Nanobody mutations against ribosomal protein bL21

The target is bL21, a protein of the large ribosomal subunit, from Candidatus Kuenenbacteria bacterium.

Target sequence: MSKIAVVRTGGKQYVVKEKDTIKAEKLNLNVGDKLDLEVLMLGEEDGSKVEVGQPVLSTKSKAKVVEQGRAKKIRVVHYKNKTRQHKVYGHRQPFTKLEIESLG

Starting nanobody: QVKLQESGGGLVQPGGSLRLSCASSVPGVTFIRMGWYRQAPGKQRELVAGIFFNGYKSYADSVKGRFTISRDDAKNTVFLQMNSLTTEDTAVYYCNAYFDIDDRIAEYWGQGTQVTVSS

Modelled complex:
């Protein structure tokens, strides 16, 4: 039975299985680097044998950096009385893509 | 404290349907995982279905294709639609949930609701 976990990085939580990828807040690491992720919950994919941290389990999820990149552009447009006065902001949030190698 | 309230159980004929509900007593709290377990007389409690906060769902093999778990995101309420019921589905059904409250994840159980499939 495959395992499933809830992991935390960059203040956000992710439901992951082995070999999943996630886009996390930018980390100062190189592609190919490995790191540990906090594990909040670990169990079987069917939901059996669930372990819950207080707030984290002692085991760690292993991950590898597979990409450093930026998210899609976010556009913000403001109109006042439909008079052509508007601002368009191009903002692309930096991210680090991680591949989950093990869950704990 | 969080309390889970099950409803929707009862007596139904084979081939029939029931919809179970599980509502949290603290409507602003977002669950980490909620699910349904069942226990028939003389048997161990077994997982039926579960759903994580991101929408990932899982089902026991014995109920796949017949049961559907779903959620009402606004109320921390989870439902189990049970179709094509057989006598093998007779059990007490329990709601189970994990909530993150004050930076602690804790497990909660409901009191159970009886489902009886009988002619």

The site combines hydrophobic strand residues of the target (Ile4, Val6, Val15, Leu40, Met41) with polar neighbors such as Arg8 and Gln13. Beside them, loops carry the acidic Glu45 and Asp46, followed by Gly47, Val50 and Val52. The nanobody approaches mainly through CDR2 and CDR3. Every mutation is in the nanobody, whose residues are numbered sequentially rather than by an antibody scheme.

All structures and effects described here come from a structural model and remain untested by experiment. The starting nanobody is the first working design.

1. With threonine in place of Asp103 and serine in place of Ile105, both in CDR3, predicted binding is greatly reduced. Ile105 lies against target Leu40 and Val52, while Asp103 only grazes Pro55, and the variant has no reliable pose. A small polar serine probably covers that hydrophobic patch poorly, though the two mutations cannot be separated.

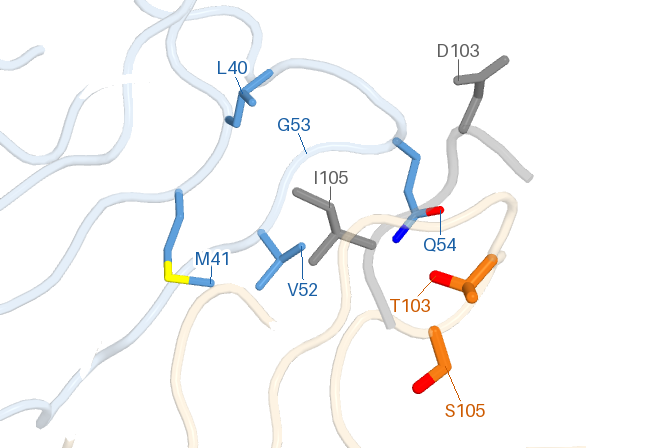
Ser105 and Thr103 laid onto the earlier pose near target Leu40, Met41 and Val52, with old side chains gray, new ones orange and target residues blue. Throughout, dashed lines are the polar contacts of just the one model drawn; the description keeps to bonds found in a majority of the models.

2. Leucine in place of Phe53, in CDR2, brings a large predicted loss. The phenylalanine rests on target Gln13 and Val15, and with leucine the model cannot place the nanobody with confidence. Hydrophobic character alone is apparently not enough to replace the ring in this design.

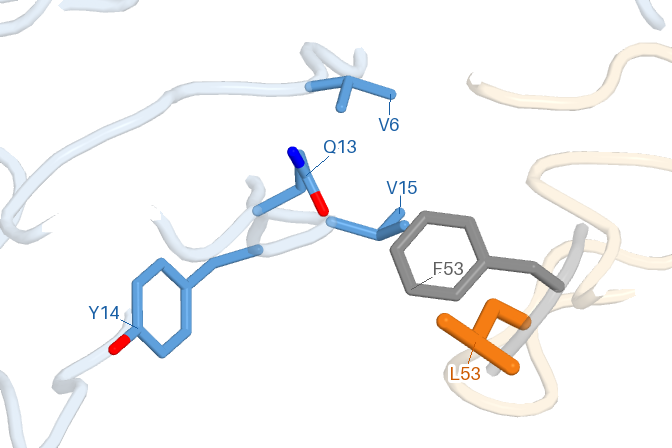
Leucine in place of Phe53, near target Gln13 and Val15.

3. With isoleucine in place of Tyr56, in CDR2, predicted affinity falls. The tyrosine packs against target Ile4 and hydrogen-bonds to Glu45. Isoleucine cannot supply that bond, which may matter in the starting design, but its own contacts are uncertain because no dependable pose emerges.

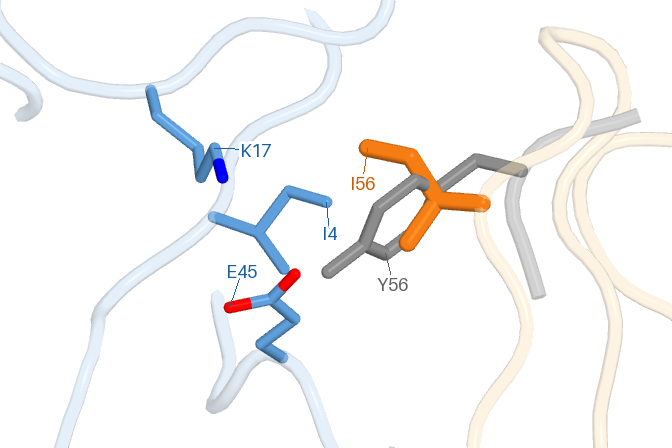
Isoleucine in place of Tyr56, near target Ile4, Lys17 and Glu45.

4. Leucine in place of Asn54, in CDR2, makes the nanobody much less likely to bind, by the model. Asn54 sits against target Val15, and the variant finds no clear placement. Leucine might seem a good partner for valine, so the loss suggests that the compact polar amide matters, perhaps for the shape of the loop.

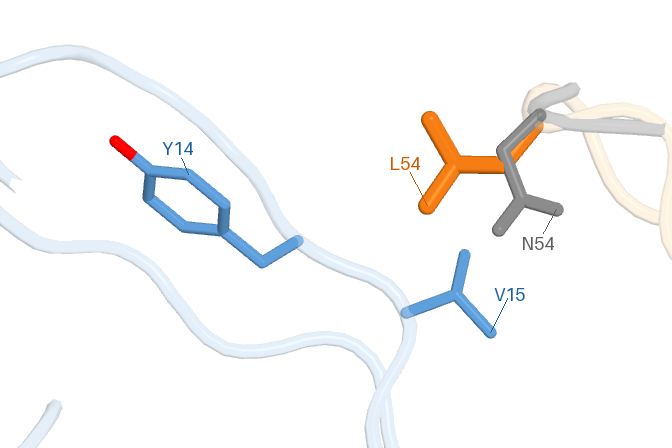
Leu54 laid onto the earlier pose, beside target Tyr14 and Val15.

5. Histidine in place of Ser58 (CDR2) and methionine in place of Asp103 (CDR3) leave predicted binding essentially unchanged. The histidine keeps serine's contact with target Asp46, hydrogen-bonds to its backbone and reaches Gly47, while the methionine only brushes Arg8 and Pro55. Nanobody Arg33 gains a bond to the Gly47 backbone, but Arg104 loses one to target Gln54. These changes may offset each other, and the working design stays.

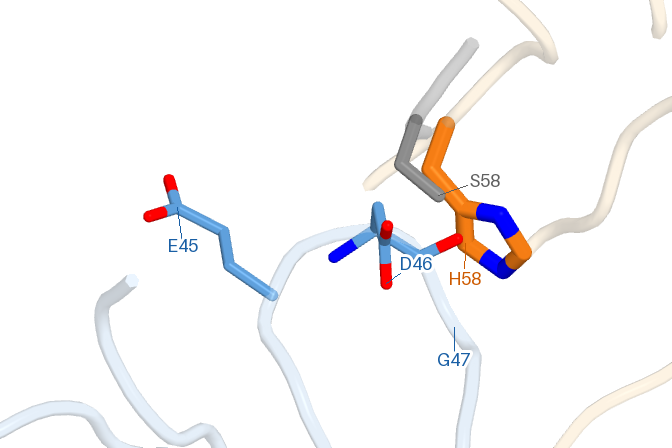
Histidine in place of Ser58, beside target Glu45, Asp46 and Gly47.

6. With valine in place of Phe53 and lysine in place of Ser58, both in CDR2, the design is expected to be a weaker binder. The original residues touch target Gln13 and Val15, and Asp46, respectively, and the variant's pose is unresolved. Any attraction between lysine and the acidic loop seems insufficient, and either mutation could be responsible.

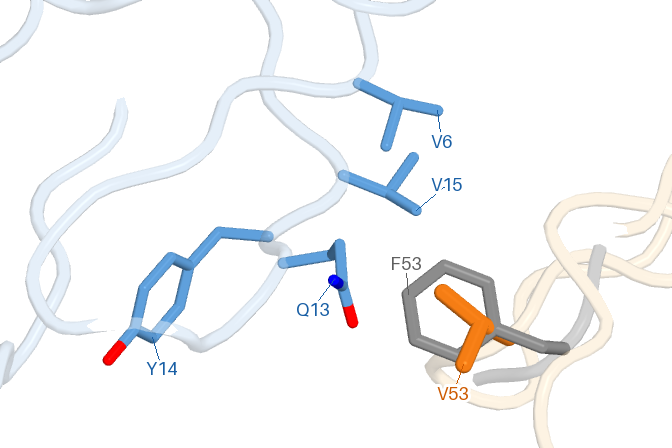
Valine in place of Phe53, near target Gln13 and Val15.

7. With tryptophan in place of Phe52, in CDR2, predicted binding is improved. Phenylalanine contacts target Ile4, Val6 and Val15. The larger ring gives up Val6 but reaches Met41 and Glu45, and hydrogen-bonds to the Glu45 backbone. Nanobody Arg33 and Asn54 gain bonds to the backbones of target Asp46 and Val15, while Ile32, Leu47 and Phe53 lose some packing. The indole probably suits this spot because it offers both a broad hydrophobic face and an NH donor. This becomes the working design.

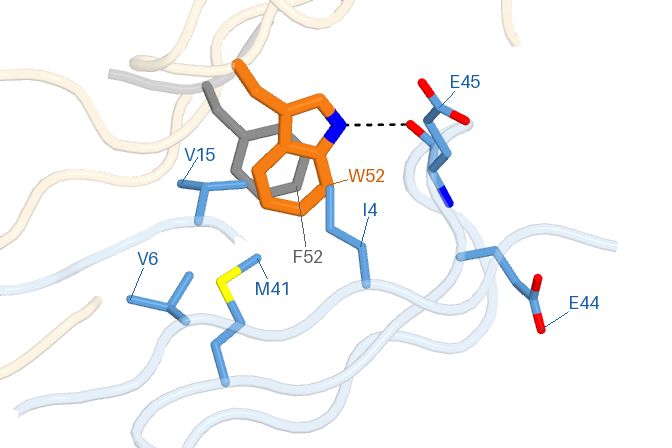
Tryptophan in place of Phe52, among target Ile4, Val15, Met41 and Glu45.

8. Glutamine in place of Tyr56 (CDR2) and phenylalanine in place of Tyr98 (CDR3) give a predicted loss. In the working design, Tyr56 now lies against target Ile4 and Lys17 and bonds to Asp20. Glutamine keeps Lys17, leaves Ile4 and bonds to Glu45 instead. Phe98 retains tyrosine's contacts with target Met41, Val50 and Val52. The visible changes are thus at position 56, but a cost from the missing hydroxyl at 98 cannot be excluded.

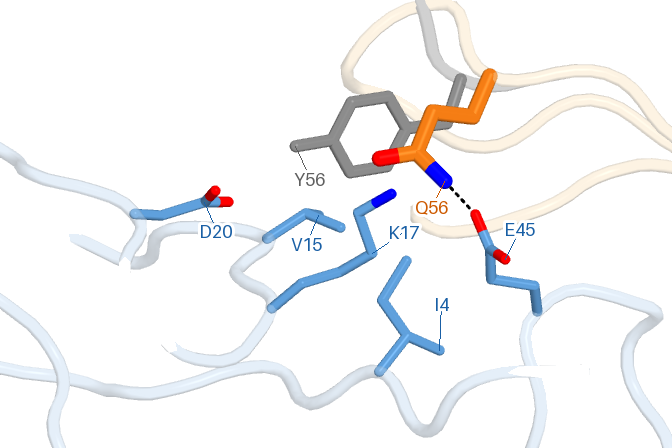
Glutamine in place of Tyr56, near target Ile4, Lys17, Asp20 and Glu45.

9. With serine in place of Tyr56 and leucine in place of Tyr98, predicted affinity falls sharply. No trustworthy pose remains. The pair removes one ring from target Ile4 and Lys17 and another from Met41, Val50 and Val52, and the smaller side chains plausibly leave too much of the site uncovered.

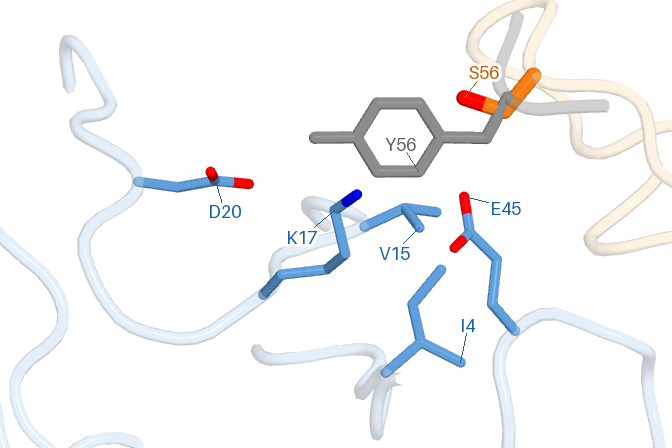
Serine in place of Tyr56, near target Ile4, Lys17 and Asp20.

10. Leucine in place of Arg33, in CDR1, reduces predicted binding. Arginine hydrogen-bonds to the backbone of target Asp46 and rests on Gly47, whereas leucine touches Gly47 and Met41 without that bond. Nanobody Ser58 picks up a bond to Asp46 and Ile32 regains Met41, but Trp52 loses its packing on Glu45 and Asp103 loses a salt bridge to target Arg8. The added hydrophobic contact seems not to repay these losses.

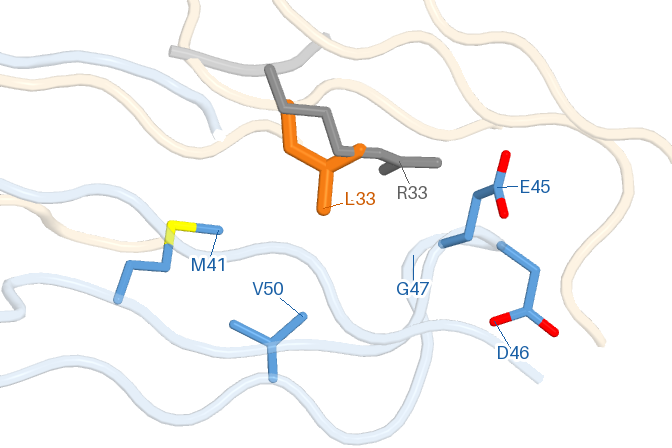
Leucine in place of Arg33, near target Met41, Asp46 and Gly47.

11. Tyrosine in place of Arg33 and asparagine in place of Trp52 make a design expected to be a far weaker binder. The model settles on no convincing arrangement. Both original residues bond to the backbone of the target's acidic loop, and asparagine is much too small to span Ile4, Val15 and Met41. The missing indole is a likely cause, although it is not isolated here.

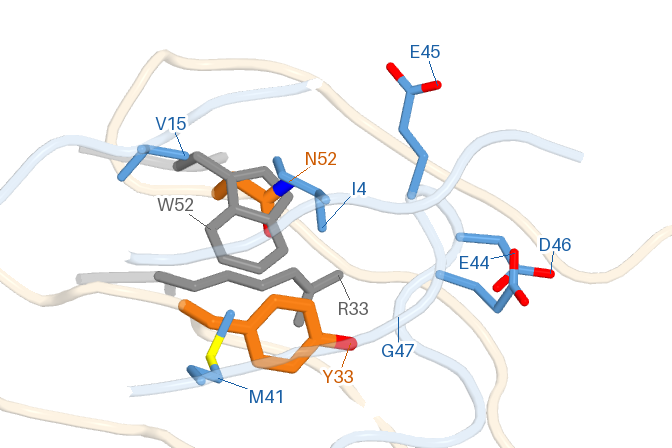
Asn52 and Tyr33 near target Ile4, Val15, Met41, Glu45 and Asp46.

12. With lysine in place of Arg104 and arginine in place of Ile105, both in CDR3, predicted affinity holds about level. Lys104 sits more firmly against target Gln54. Arg105 keeps isoleucine's contacts with Leu40 and Val52, trades Met41 for Pro55, and bonds to the backbone of Gly53 and Pro55, with its own backbone bonding to Gln54. Its long stem apparently stands in for isoleucine, but its charge lies near target Arg8, and repulsion may cancel the benefit. Neither mutation is kept.

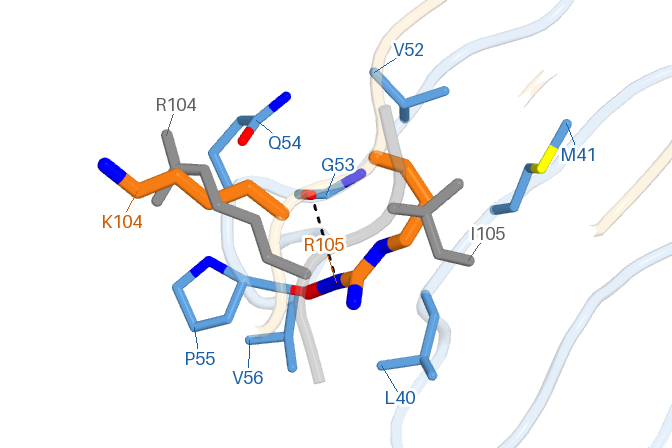
Arg105 and Lys104 beside target Leu40, Val52, Gly53, Gln54 and Pro55.

13. With tyrosine in place of Trp52, the nanobody is less likely to bind, by the model. Tyrosine keeps target Ile4 and Val15 but loses Met41 and Glu45, including the backbone bond. Nanobody Asn54 loses its bond to Val15, and Tyr56 shifts from target Lys17 and Asp20 to Glu45. As with phenylalanine, a single ring seems too small to bridge the strands and the acidic loop.

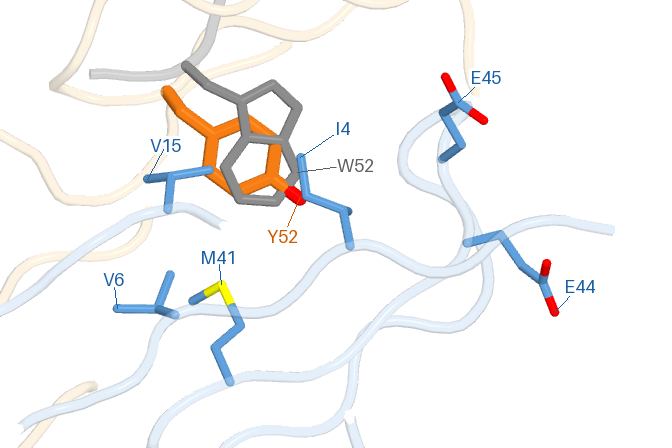
Tyrosine in place of Trp52, among target Ile4, Val15, Met41 and Glu45.

14. Glutamine in place of Arg33 and phenylalanine in place of Tyr98 produce a large predicted loss, and the pose becomes uncertain. The shorter, neutral glutamine may fail to reach the backbone of target Asp46. Phenylalanine preserves the packing on Met41, Val50 and Val52 in design 8, which casts suspicion on position 33, but both designs carrying Phe98 fare worse.

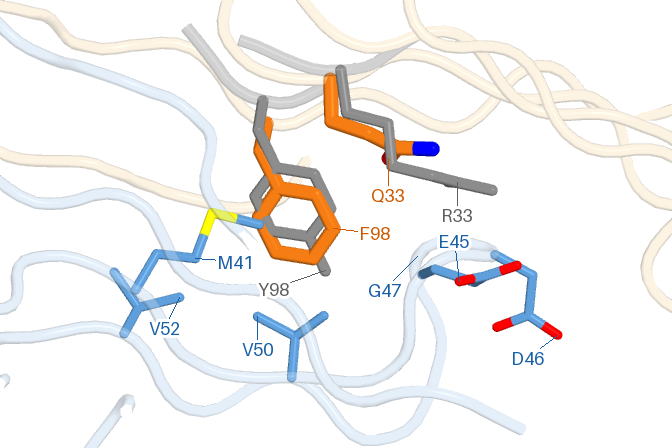
Phe98 and Gln33 near target Met41, Asp46, Gly47, Val50 and Val52.

15. With serine in place of Val29 (CDR1) and isoleucine in place of Asp100 (CDR3), predicted affinity rises. Neither residue at position 29 has a lasting contact with the target. At 100, a hydrogen bond to target Gln13 gives way to packing against it. Isoleucine may help by sparing the cost of partly burying a charge, though serine could act indirectly through its loop. Both mutations enter the working design.

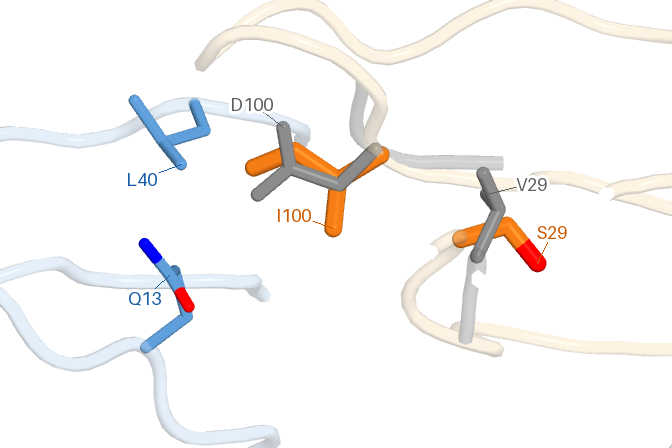
Ile100 and Ser29, with target Gln13 and Leu40.

16. With arginine in place of Ser58 and serine in place of Asp103, predicted binding is greatly reduced. Arg58 keeps the contact with target Asp46 and reaches Met1, but forms no salt bridge. Ser103, like aspartate, only skims target Arg8 and Gln13, and nanobody Trp52 loses its contact with Val15. These modest shifts do not fully explain the size of the loss.

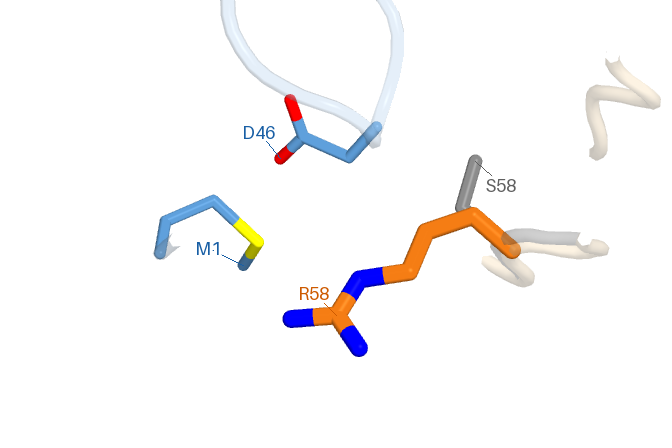
Arginine in place of Ser58 near target Met1 and Asp46, with the old binder laid onto the new pose.

17. Leucine in place of Tyr98 and serine in place of Asp103 make binding much less likely, by the model, which offers no firm pose. Leucine may cover target Met41, Val50 and Val52 less well than a ring, and serine removes a negative charge near Arg8. Each also appears in another large predicted loss, but neither is tried alone.

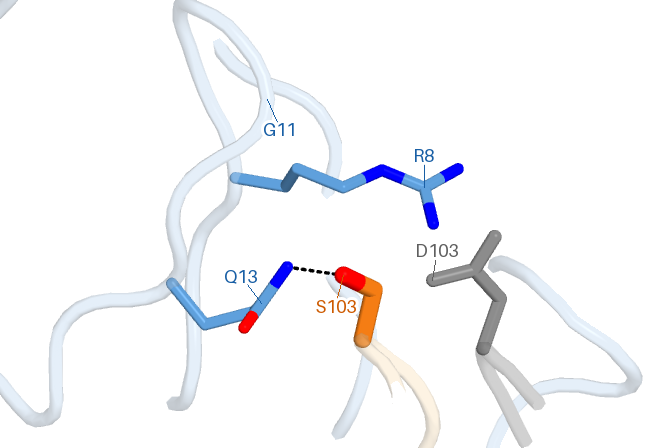
Serine in place of Asp103, near target Arg8, Gly11 and Gln13.

18. Tyrosine in place of Arg33 and threonine in place of Tyr56 leave predicted binding about the same. Tyr33 stays on target Gly47 without the bond to Asp46. Thr56 keeps Ile4 and exchanges Lys17 and Asp20 for packing on Glu45. Neither lost hydrogen bond appears essential in this combination, although one mutation could be compensating for the other. The working design stands.

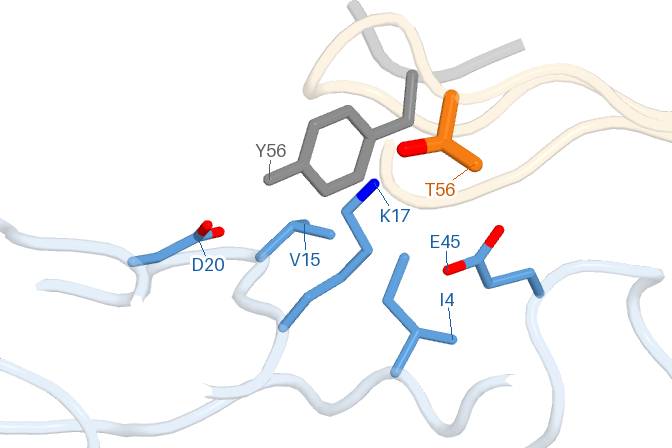
Threonine in place of Tyr56, near target Ile4, Lys17, Asp20 and Glu45.

19. Serine in place of Phe53 and isoleucine in place of Tyr56, both in CDR2, give a large predicted gain. By now Phe53 only grazes target Val15, and serine does the same. Ile56 keeps Lys17, gives up Ile4 and Asp20, and packs against Glu45, while nanobody Asp103 gains a bond to target Gln13. Shedding two bulky rings may let the loop settle better around Trp52, though the contacts do not establish this. Ile56 alone is a predicted loss in design 3, so its effect seems to depend on Ser53, the earlier mutations, or both. The pair is kept.

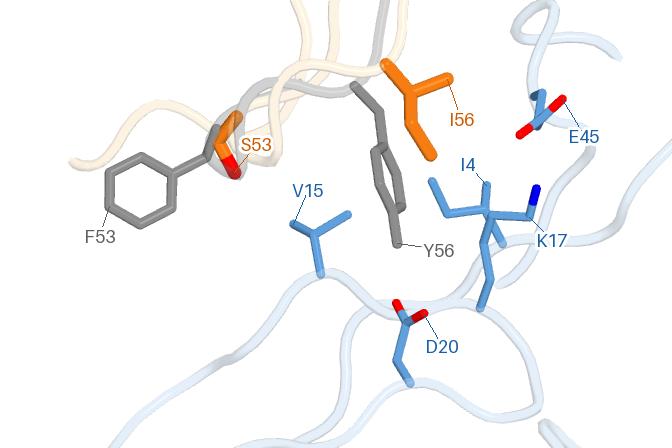
Ile56 and Ser53 near target Ile4, Val15, Lys17 and Glu45.

Design 19 is the best overall, with a confidently modelled interface and predicted binding far above that of the start. It carries Ser29, Trp52, Ser53, Ile56 and Ile100.

Final sequence: QVKLQESGGGLVQPGGSLRLSCASSVPGSTFIRMGWYRQAPGKQRELVAGIWSNGIKSYADSVKGRFTISRDDAKNTVFLQMNSLTTEDTAVYYCNAYFIIDDRIAEYWGQGTQVTVSS

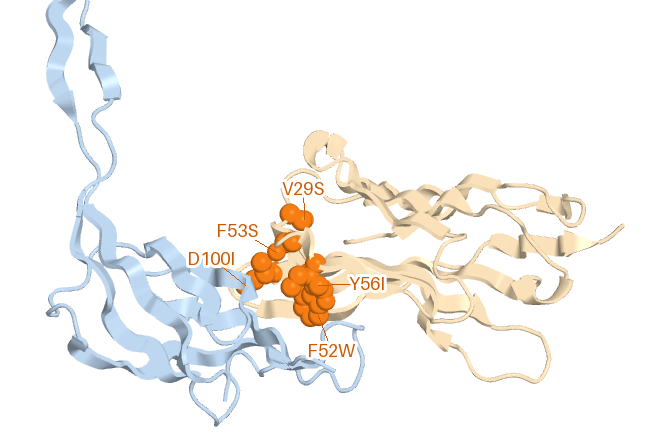
The final complex, with the target pale blue, the nanobody pale orange and side chains that differ from the start as orange spheres.

The predictions favor a binder that covers the target's hydrophobic patch while hydrogen-bonding to the backbone of its acidic loop. The clearest preference is tryptophan at nanobody position 52, spanning target Ile4, Val15 and Met41 and bonding to Glu45. Tyr98 and Ile105 cover the rest of the patch around Leu40, Met41, Val50 and Val52, with Ile32 on Val6 and Val15. Position 105 appears to need substantial aliphatic surface, which arginine can also supply.

Around this core, the model favors Arg33 against target Asp46 and Gly47, although tyrosine is tolerated alongside Thr56. It also favors a compact Asn54 on Val15 and a small Ser58 on Asp46. Isoleucine at 100, introduced with Ser29, suits target Gln13, and Asp103 ends up pairing with Arg8 and Gln13. With Trp52 and Ile100 present, a small polar residue at 53 together with a branched hydrophobic one at 56 is preferred to the original aromatic pair.

The predictions argue against smaller side chains at 52, leucine at 33 or 54, and leucine at 53 in the starting loop. On the weaker evidence of paired mutations, they also disfavor replacing Tyr98, glutamine at 33, serine or threonine at 103, serine at 105, and lysine or arginine at 58, despite the acidic loop nearby.